Substitutions in a minibinder against a BC1872 family protein

The surface that this binder covers on its target, a BC1872 family protein from Bacillaceae, combines an exposed strand edge with a hydrophobic patch formed by that strand and nearby helices. Charged side chains lie around the rim.

The target sequence is: MENCWSKMTVEEKNLVIARDVLRFKCFETIEGLNWYRKHYDLGQWRYFTRLSDAIDLSERMLKGSSIDFQVLISKDKYEITIITAKDKTPLFKTEGSTLPEVICLAALYLNDIAIEYCSLPIK

The starting minibinder, 93 residues long, is: RASRRDDVEALRRVSRARGTSFEIKAPLDVAAELFRELPDLDPADVIVLPGPRESNRRFAEEFLPPANLELYRRAEAAGPGEYGALRLESPRQ

A model of the two together, with the target as the first chain:
């Protein structure tokens, strides 16, 4: 089964995180989409590729929540498991090539964004 | 390699600073690399997944304190019982 997330470009993946998970207002420019969280900052956040951005995303997902993340670091892949903080019951598990990727996938799950049917308005 | 080291350090920082928990799991060979590359890594922050018996023994001999190594050897000699993930314990001040 082919999924929507695997077909996305890096820019589209970052857009889904910024718009649909973090609820930022996003502006489209002639050179691509930009994210605007702080009133006049038109910089680009790279949740899928930049570790510091992915870590900020994870802090936002975990703060004040009843869940934790488990990360399995293997030679060839990363796995992430969302667990309940209280009794460590696994709720969701997925894998990817990098830590930023698996964090993004966990964030999509926590916000009920199915990777098979992600909506991507091109504007 | 260098990316993996950076990832572990970032996860440690988030866990300490925010009171949230990232649990880091690693198989023996990856865990050994992490402990050698990050000498200040708290062993309580990594769950080492057991592997084949010989690999577990080599890991224990290299990384466990002598008292913990002795306990490991007694448990191993007692038979094929389950002994879970190998852990390195470090007293915290």
């Amino acid at each position: 089964m082919e999924n929507c997330w695997s077909k996305m470009t890096v820019e589209e993946k970052n857009l889904v995180i910024a718009r649909d998970v973090l609820r930022f207002k996003c502006f489209e420019t002639i050179e691509g989409l930009n994210w605007y969280r702080k009133h006049y900052d038109l910089g680009q956040w790279r949740y899928f590729t930049r570790l510091s951005d992915a870590i900020d995303l994870s802090e936002r997902m975990l703060k004040g929540s009843s869940i934790d993340f488990q990360v399995l670091i293997s030679k060839d892949k990363y796995e992430i498991t969302i667990i309940t903080a209280k009794d460590k019951t696994p709720l969701f598990k997925t894998e990817g090539s990098t830590l930023p990727e698996v964090i993004c996938l966990a964030a999509l799950y926590l916000n009920d964004i199915a990777i098979e049917y992600c909506s991507l308005p091109i504007k | 390699r260098a990316s993996r080291r950076d990832d572990v350090e970032a996860l440690r920082r988030v866990s300490r600073a925010r009171g949230t928990s990232f649990e880091i799991k690693a198989p023996l060979d990856v865990a050994a690399e992490l402990f050698r590359e990050l000498p200040d890594l708290d062993p309580a922050d990594v769950i080492v997944l057991p592997g084949p018996r010989e690999s577990n023994r080599r890991f224990a001999e290299e990384f466990l304190p002598p008292a913990n190594l002795e306990l490991y050897r007694r448990a191993e000699a007692a038979g094929p019982g389950e002994y879970g993930a190998l852990r390195l314990e470090s007293p915290r001040q």

The binder's first helix lays A10, L11 and V14 over target L51, I55, V71 and L99. On either side, binder D7 hydrogen-bonds to target Y78 and binder R18 forms a salt bridge with target E59. Binder S21, E23 and K25 pair, backbone to backbone, with target F69, V71 and I73, while binder D29 and V30 meet the loop around target K75.

All structures and binding effects here come from computer prediction, not from experiment. Each mutant is made from, and compared with, the best sequence so far, called the working design. Substitutions always refer to the binder.

V14→F + R18→H + I24→K is predicted to diminish binding greatly. In the starting design, V14 rests on target I55 and E59, R18 pairs with that glutamate, and I24 lies against target I73. The mutant cannot be placed reliably on the target. Crowding, a lost salt bridge and a charge beside a hydrophobic residue are all plausible causes.

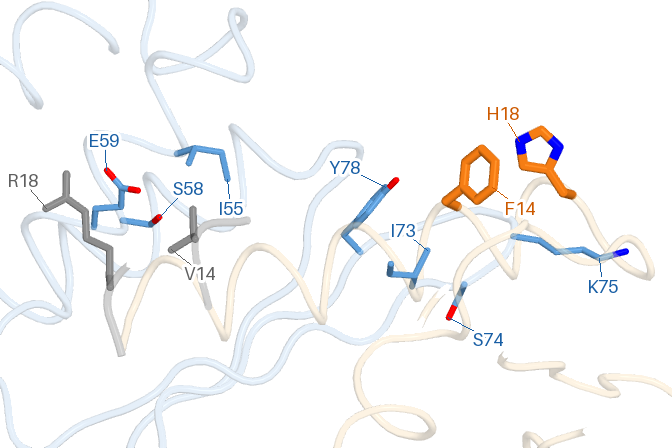
R18→H and V14→F are laid onto the earlier pose near target I55, S58 and E59, with old side chains gray, new ones orange and target residues blue. Dashes in these pictures mark polar contacts in a single prediction; a bond that most other predictions lack is treated as absent in the text.

P27→E leaves predicted binding about the same. The proline, in the binder's first strand, only grazes target L72 and I73. Glutamate adds a backbone hydrogen bond with target I73 and a hydrogen bond to target S74, and binder L49 reaches target L72. However, binder D29 loses its salt bridge with target K75, which may offset the gains. Proline stays.

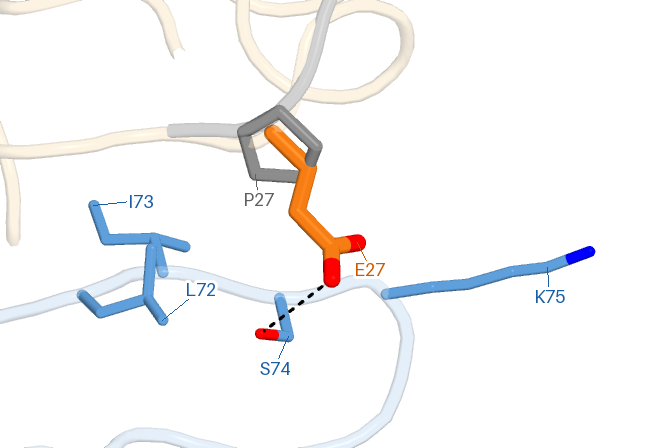
P27→E is shown beside target L72, I73, S74 and K75.

A10→S + L11→G + E23→R comes out far behind in the prediction. A10 normally touches target L51 and I55, L11 covers target V71 and L99, and E23 pairs with target K88. No dependable complex emerges. Stripping hydrophobic surface from the helix and bringing a positive charge near a lysine could each be costly.

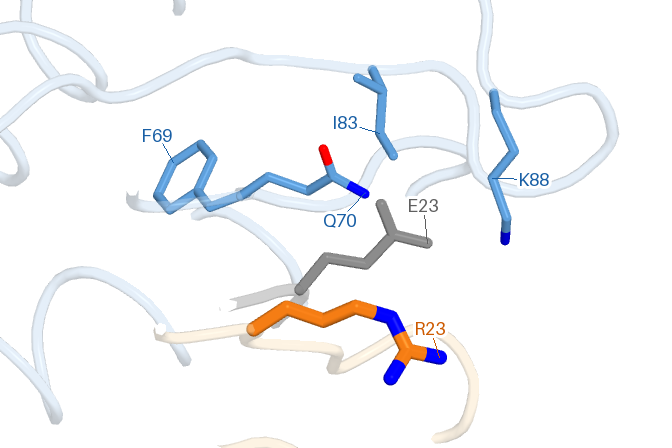
E23→R is shown with target F69, Q70, I83 and K88.

R4→Y + D7→N + K25→F is predicted to impair binding. In the working design, R4 leans on target I73, D7 bonds to target Y78, and K25 bonds to target Q70 while lying along target L72. Phenylalanine cannot make lysine's side-chain hydrogen bond, but the mutant's placement is too uncertain to show which contacts survive.

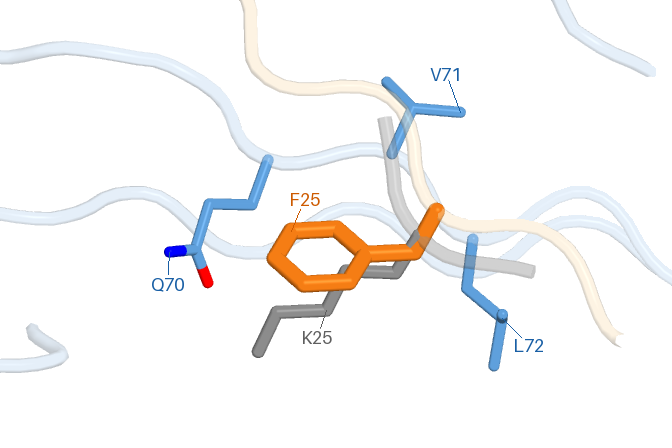
K25→F appears next to target Q70, V71 and L72.

D7→L + R18→H + E23→V is predicted to impair binding severely. The original side chains make polar contacts with target Y78, E59 and K88, respectively, and the mutant finds no convincing fit. Removing charged groups all along the interface may be the cause, though their separate shares are unknown.

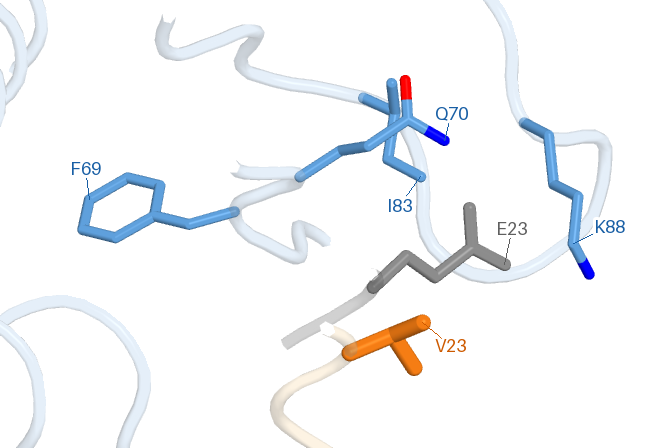
E23→V is drawn among target F69, Q70, I83 and K88.

With I24→D, the design falls far behind in the prediction. Isoleucine in this strand sits against target I73, whereas the aspartate mutant has no trustworthy bound structure. This single substitution suggests that the position tolerates charge poorly, which also fits the earlier mutant containing I24→K.

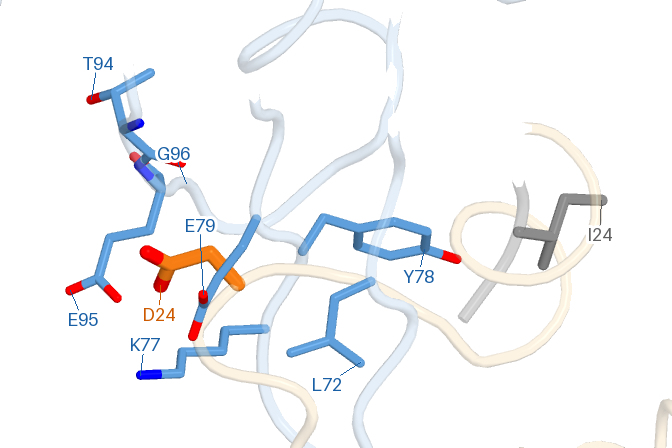
I24→D is laid onto the earlier pose, with target L72, K77, Y78 and E79 among the residues drawn.

K25→E is predicted to diminish binding. Lysine offers a hydrogen bond to target Q70 and a long hydrocarbon stem to target L72. With glutamate, the binding arrangement becomes uncertain. A shorter, negatively charged side chain may be a poorer neighbor for that leucine.

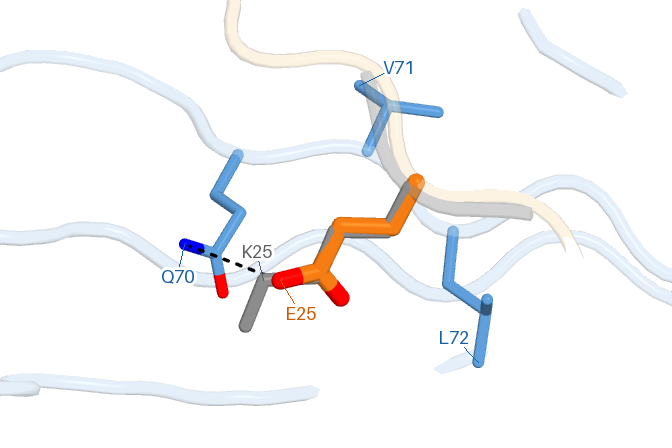
K25→E is shown opposite target Q70, V71 and L72.

E23→M is predicted to boost binding. In the loop before the first strand, glutamate bonds to target Q70, forms a salt bridge with target K88 and pairs with the backbone of target F69 and V71. Methionine keeps only the backbone bond to V71. Binder S21 also loses its bond to target F69, and binder F22 its contact with target S58.

These losses do not explain the gain, although a flexible nonpolar side chain may be easier to shield from water than a charged one. The M23 mutant becomes the working design.

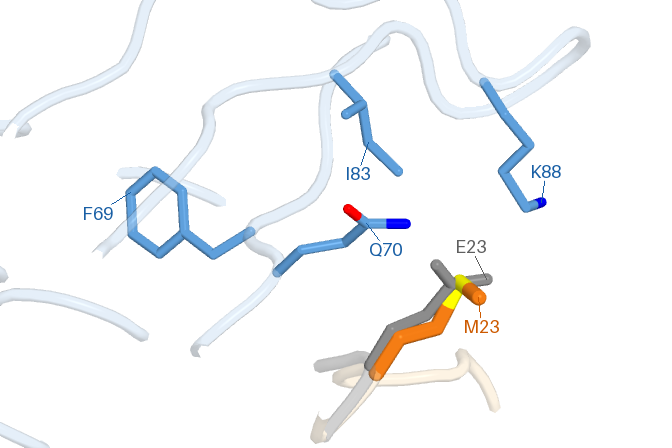
E23→M appears with target F69, Q70, I83 and K88.

P65→S comes out behind in the prediction. Neither residue makes a lasting contact with the target from this loop, so the interface offers no explanation. Proline restricts the backbone and may help the binder hold its shape.

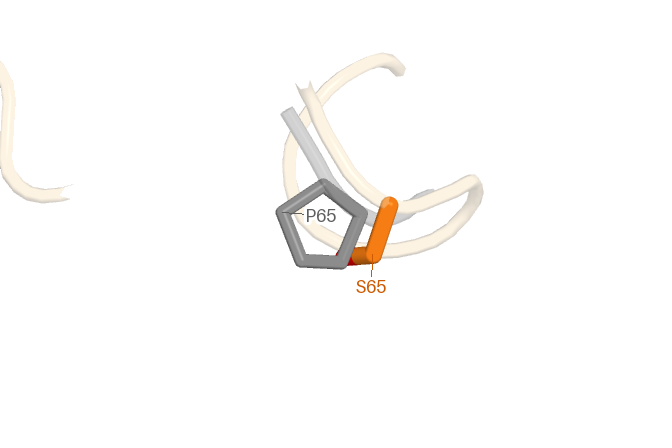
P65→S is shown with no target residue close enough to draw.

D7→I + K25→V + N68→Q is predicted to diminish binding sharply. It removes the side chains that hydrogen-bond to target Y78 and Q70, while N68, in the fourth helix, has no stable target partner. The mutant is not docked with confidence, and the loss cannot be assigned to any one substitution.

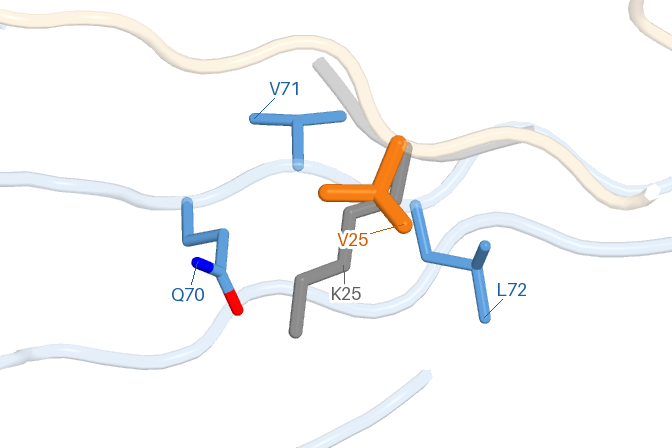
K25→V is drawn beside target Q70, V71 and L72.

M23→A is predicted to impair binding. Alanine keeps the backbone bond with target V71 and restores the one with target F69. Binder S21 and F22 also regain their contacts with target F69 and S58, respectively. A fuller set of contacts thus need not mean a better design, and methionine's longer side chain probably contributes something that a methyl group cannot.

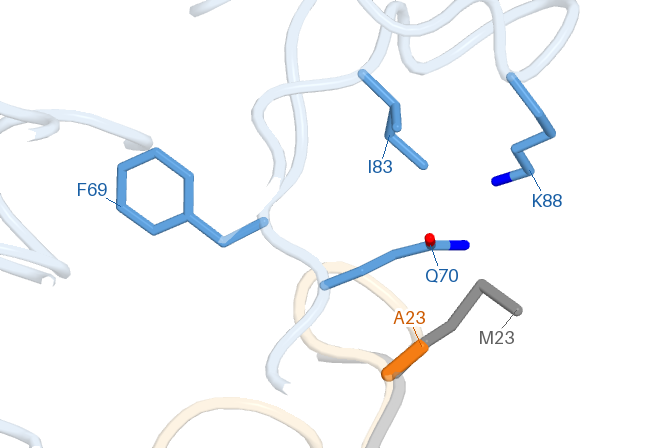
M23→A is shown near target F69, Q70, I83 and K88.

V14→A + P27→A + V30→Y lands well behind in the prediction. Beforehand, V14 meets target I55 and E59, P27 skims the end of the target strand, and V30 nestles against target I73, S74 and K75. The new contacts cannot be read reliably. Alanine might leave a gap at position 14, and tyrosine might overfill the space at position 30.

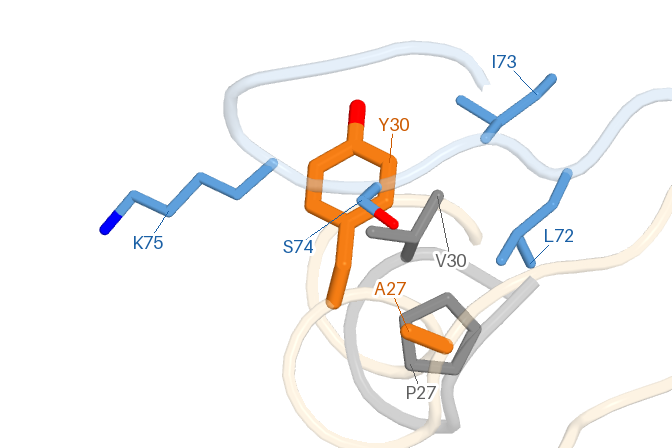
V30→Y and P27→A appear alongside target L72, I73, S74 and K75.

R4→N + R18→L + D29→N is predicted to impair binding greatly. N4 keeps the contact with target I73 and adds a hydrogen bond to target Y78, and position 29 only brushes target K75 either way. R18, which in this working design bonds to the backbone of target L62, gives way to a leucine resting against target E59, L62 and K63. The lost hydrogen bond is a reasonable suspect, but it is not tested alone.

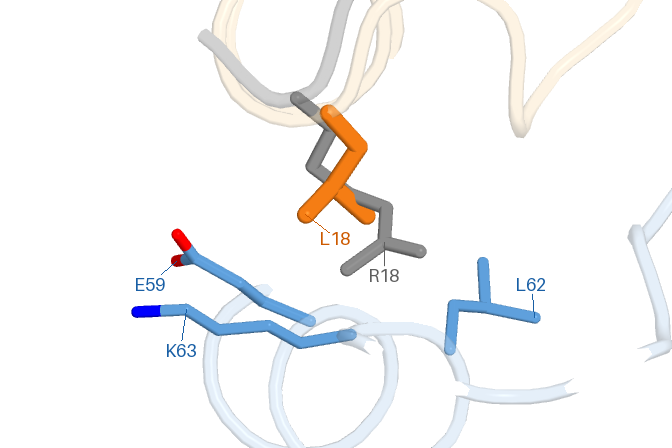
R18→L is shown with target E59, L62 and K63.

D7→N + K25→H + V30→I comes out behind in the prediction. N7 preserves the contacts with target Y78 and L99. H25 keeps the strand pairing but loses the hydrogen bond to target Q70, and I30 holds target I73 while releasing target S74 and K75. A new bond from binder T20 to target D68 apparently does not compensate.

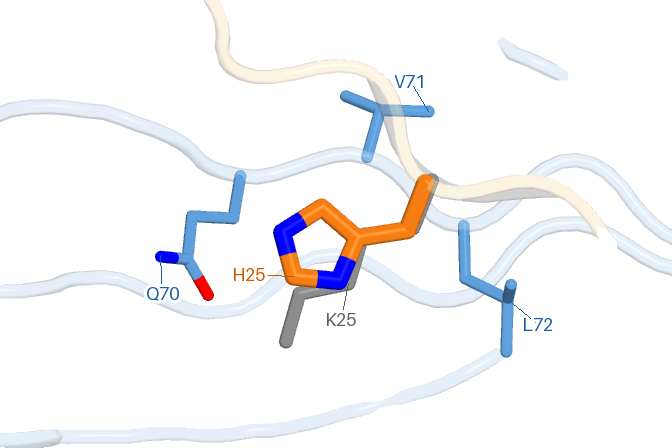
K25→H is drawn against target Q70, V71 and L72.

T20→S makes essentially no difference to predicted binding. Both small hydroxyl-bearing residues sit in a loop at the edge of contact with target D68, so threonine's extra methyl group seems to matter little. The working design keeps threonine.

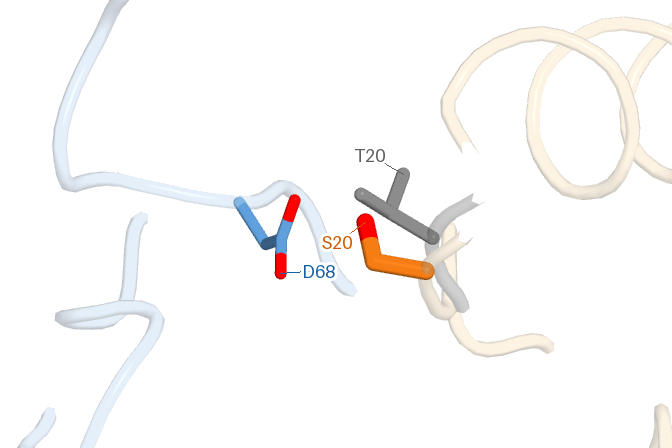
T20→S appears near target D68.

D7→E + M23→A + A26→S is predicted to diminish binding substantially. D7 fits against target Y78 and L99, M23 pairs with target V71, and A26 lightly touches target L72 and I73. The mutant has no well-defined position on the target. M23→A is already unfavorable alone, and the larger drop suggests an added cost from the longer acid, the serine or both.

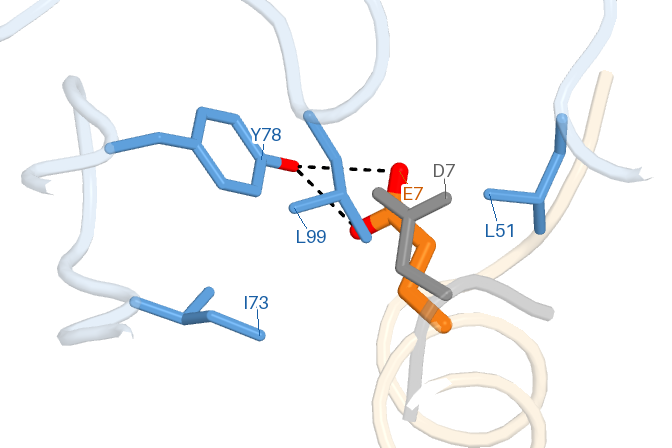
D7→E is shown among target L51, I73, Y78 and L99.

T20→S + F22→P + K25→V is predicted to improve binding. Position 20 remains marginally in touch with target D68, and position 22 trades a faint contact with target F69 for one with target Q70. V25 keeps the backbone bonds to target V71 and I73 and the contact with target L72, and now presses against target Q70 instead of hydrogen-bonding to it. Binder I24 loses its contact with target I73.

Valine favors strands and proline stiffens loops, so they may prepare this segment for pairing. Neither is isolated, however, and K25→V also occurs in an earlier unfavorable combination, while T20→S alone is neutral. All three substitutions pass into the working design.

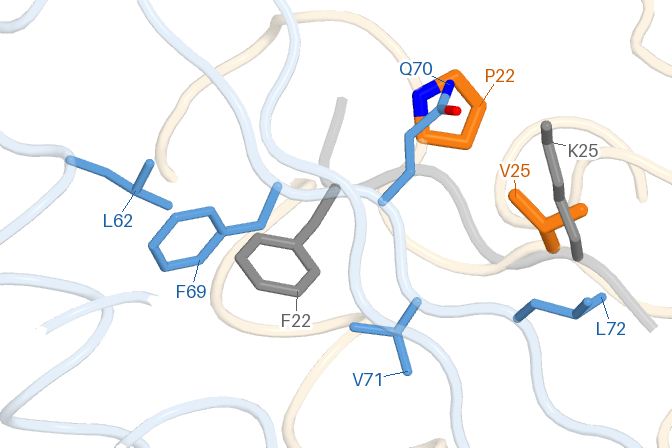
K25→V and F22→P are drawn with target L62, F69, Q70, V71 and L72.

D7→S + L11→I + V14→I falls far behind in the prediction. These helix positions originally meet target Y78, L99, V71 and E59, and the mutant yields no reliable complex. Serine may be too short to reach the tyrosine, and even similar hydrophobic residues can differ enough in shape to disturb a close fit.

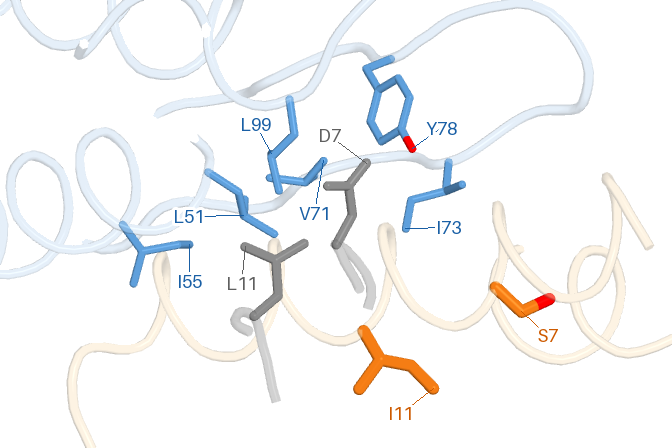
D7→S and L11→I are laid onto the earlier pose near target L51, I55, V71, I73, Y78 and L99.

The best design overall carries T20→S + F22→P + E23→M + K25→V and comes out far ahead of the start in the prediction, with a confidently modelled interface.

Its sequence is: RASRRDDVEALRRVSRARGSSPMIVAPLDVAAELFRELPDLDPADVIVLPGPRESNRRFAEEFLPPANLELYRRAEAAGPGEYGALRLESPRQ

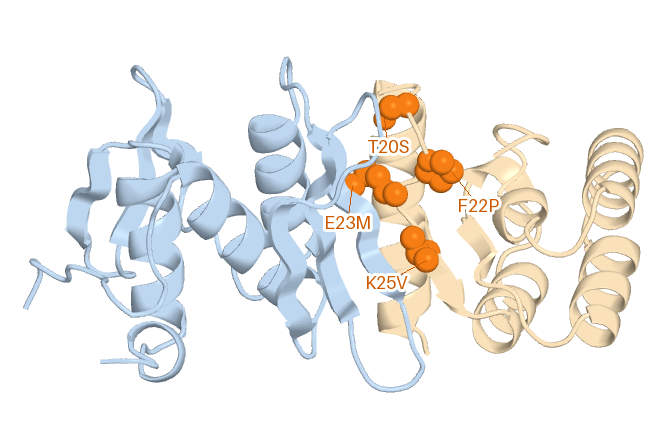
The whole final complex shows the target in pale blue and the binder in pale orange, with side chains that differ from the start as orange spheres.

For this target, the predictions favor a binder that pairs its backbone with the strand edge at target V71 and I73 and covers the neighboring residues with nonpolar side chains. In the best design, binder M23 lies on target F69, and binder V25 on target Q70 and L72. Methionine has direct support over both glutamate and alanine, whereas valine is supported only together with binder S20 and P22.

On the binder's first helix, the predictions favor keeping A10, L11 and V14 as a compact hydrophobic face, D7 as a short hydrogen-bonding partner for target Y78, and R18 as a long positive side chain, which in the best design reaches target D68 and the backbone of target L62 and I67. Binder V30 supplies a small hydrophobic contact at target I73 and S74. These preferences rest on combined substitutions and are less certain individually. The clearest things to avoid in the binder are aspartate at position 24, glutamate at position 25, alanine at position 23 and serine in place of P65, even though that proline lies away from the interface.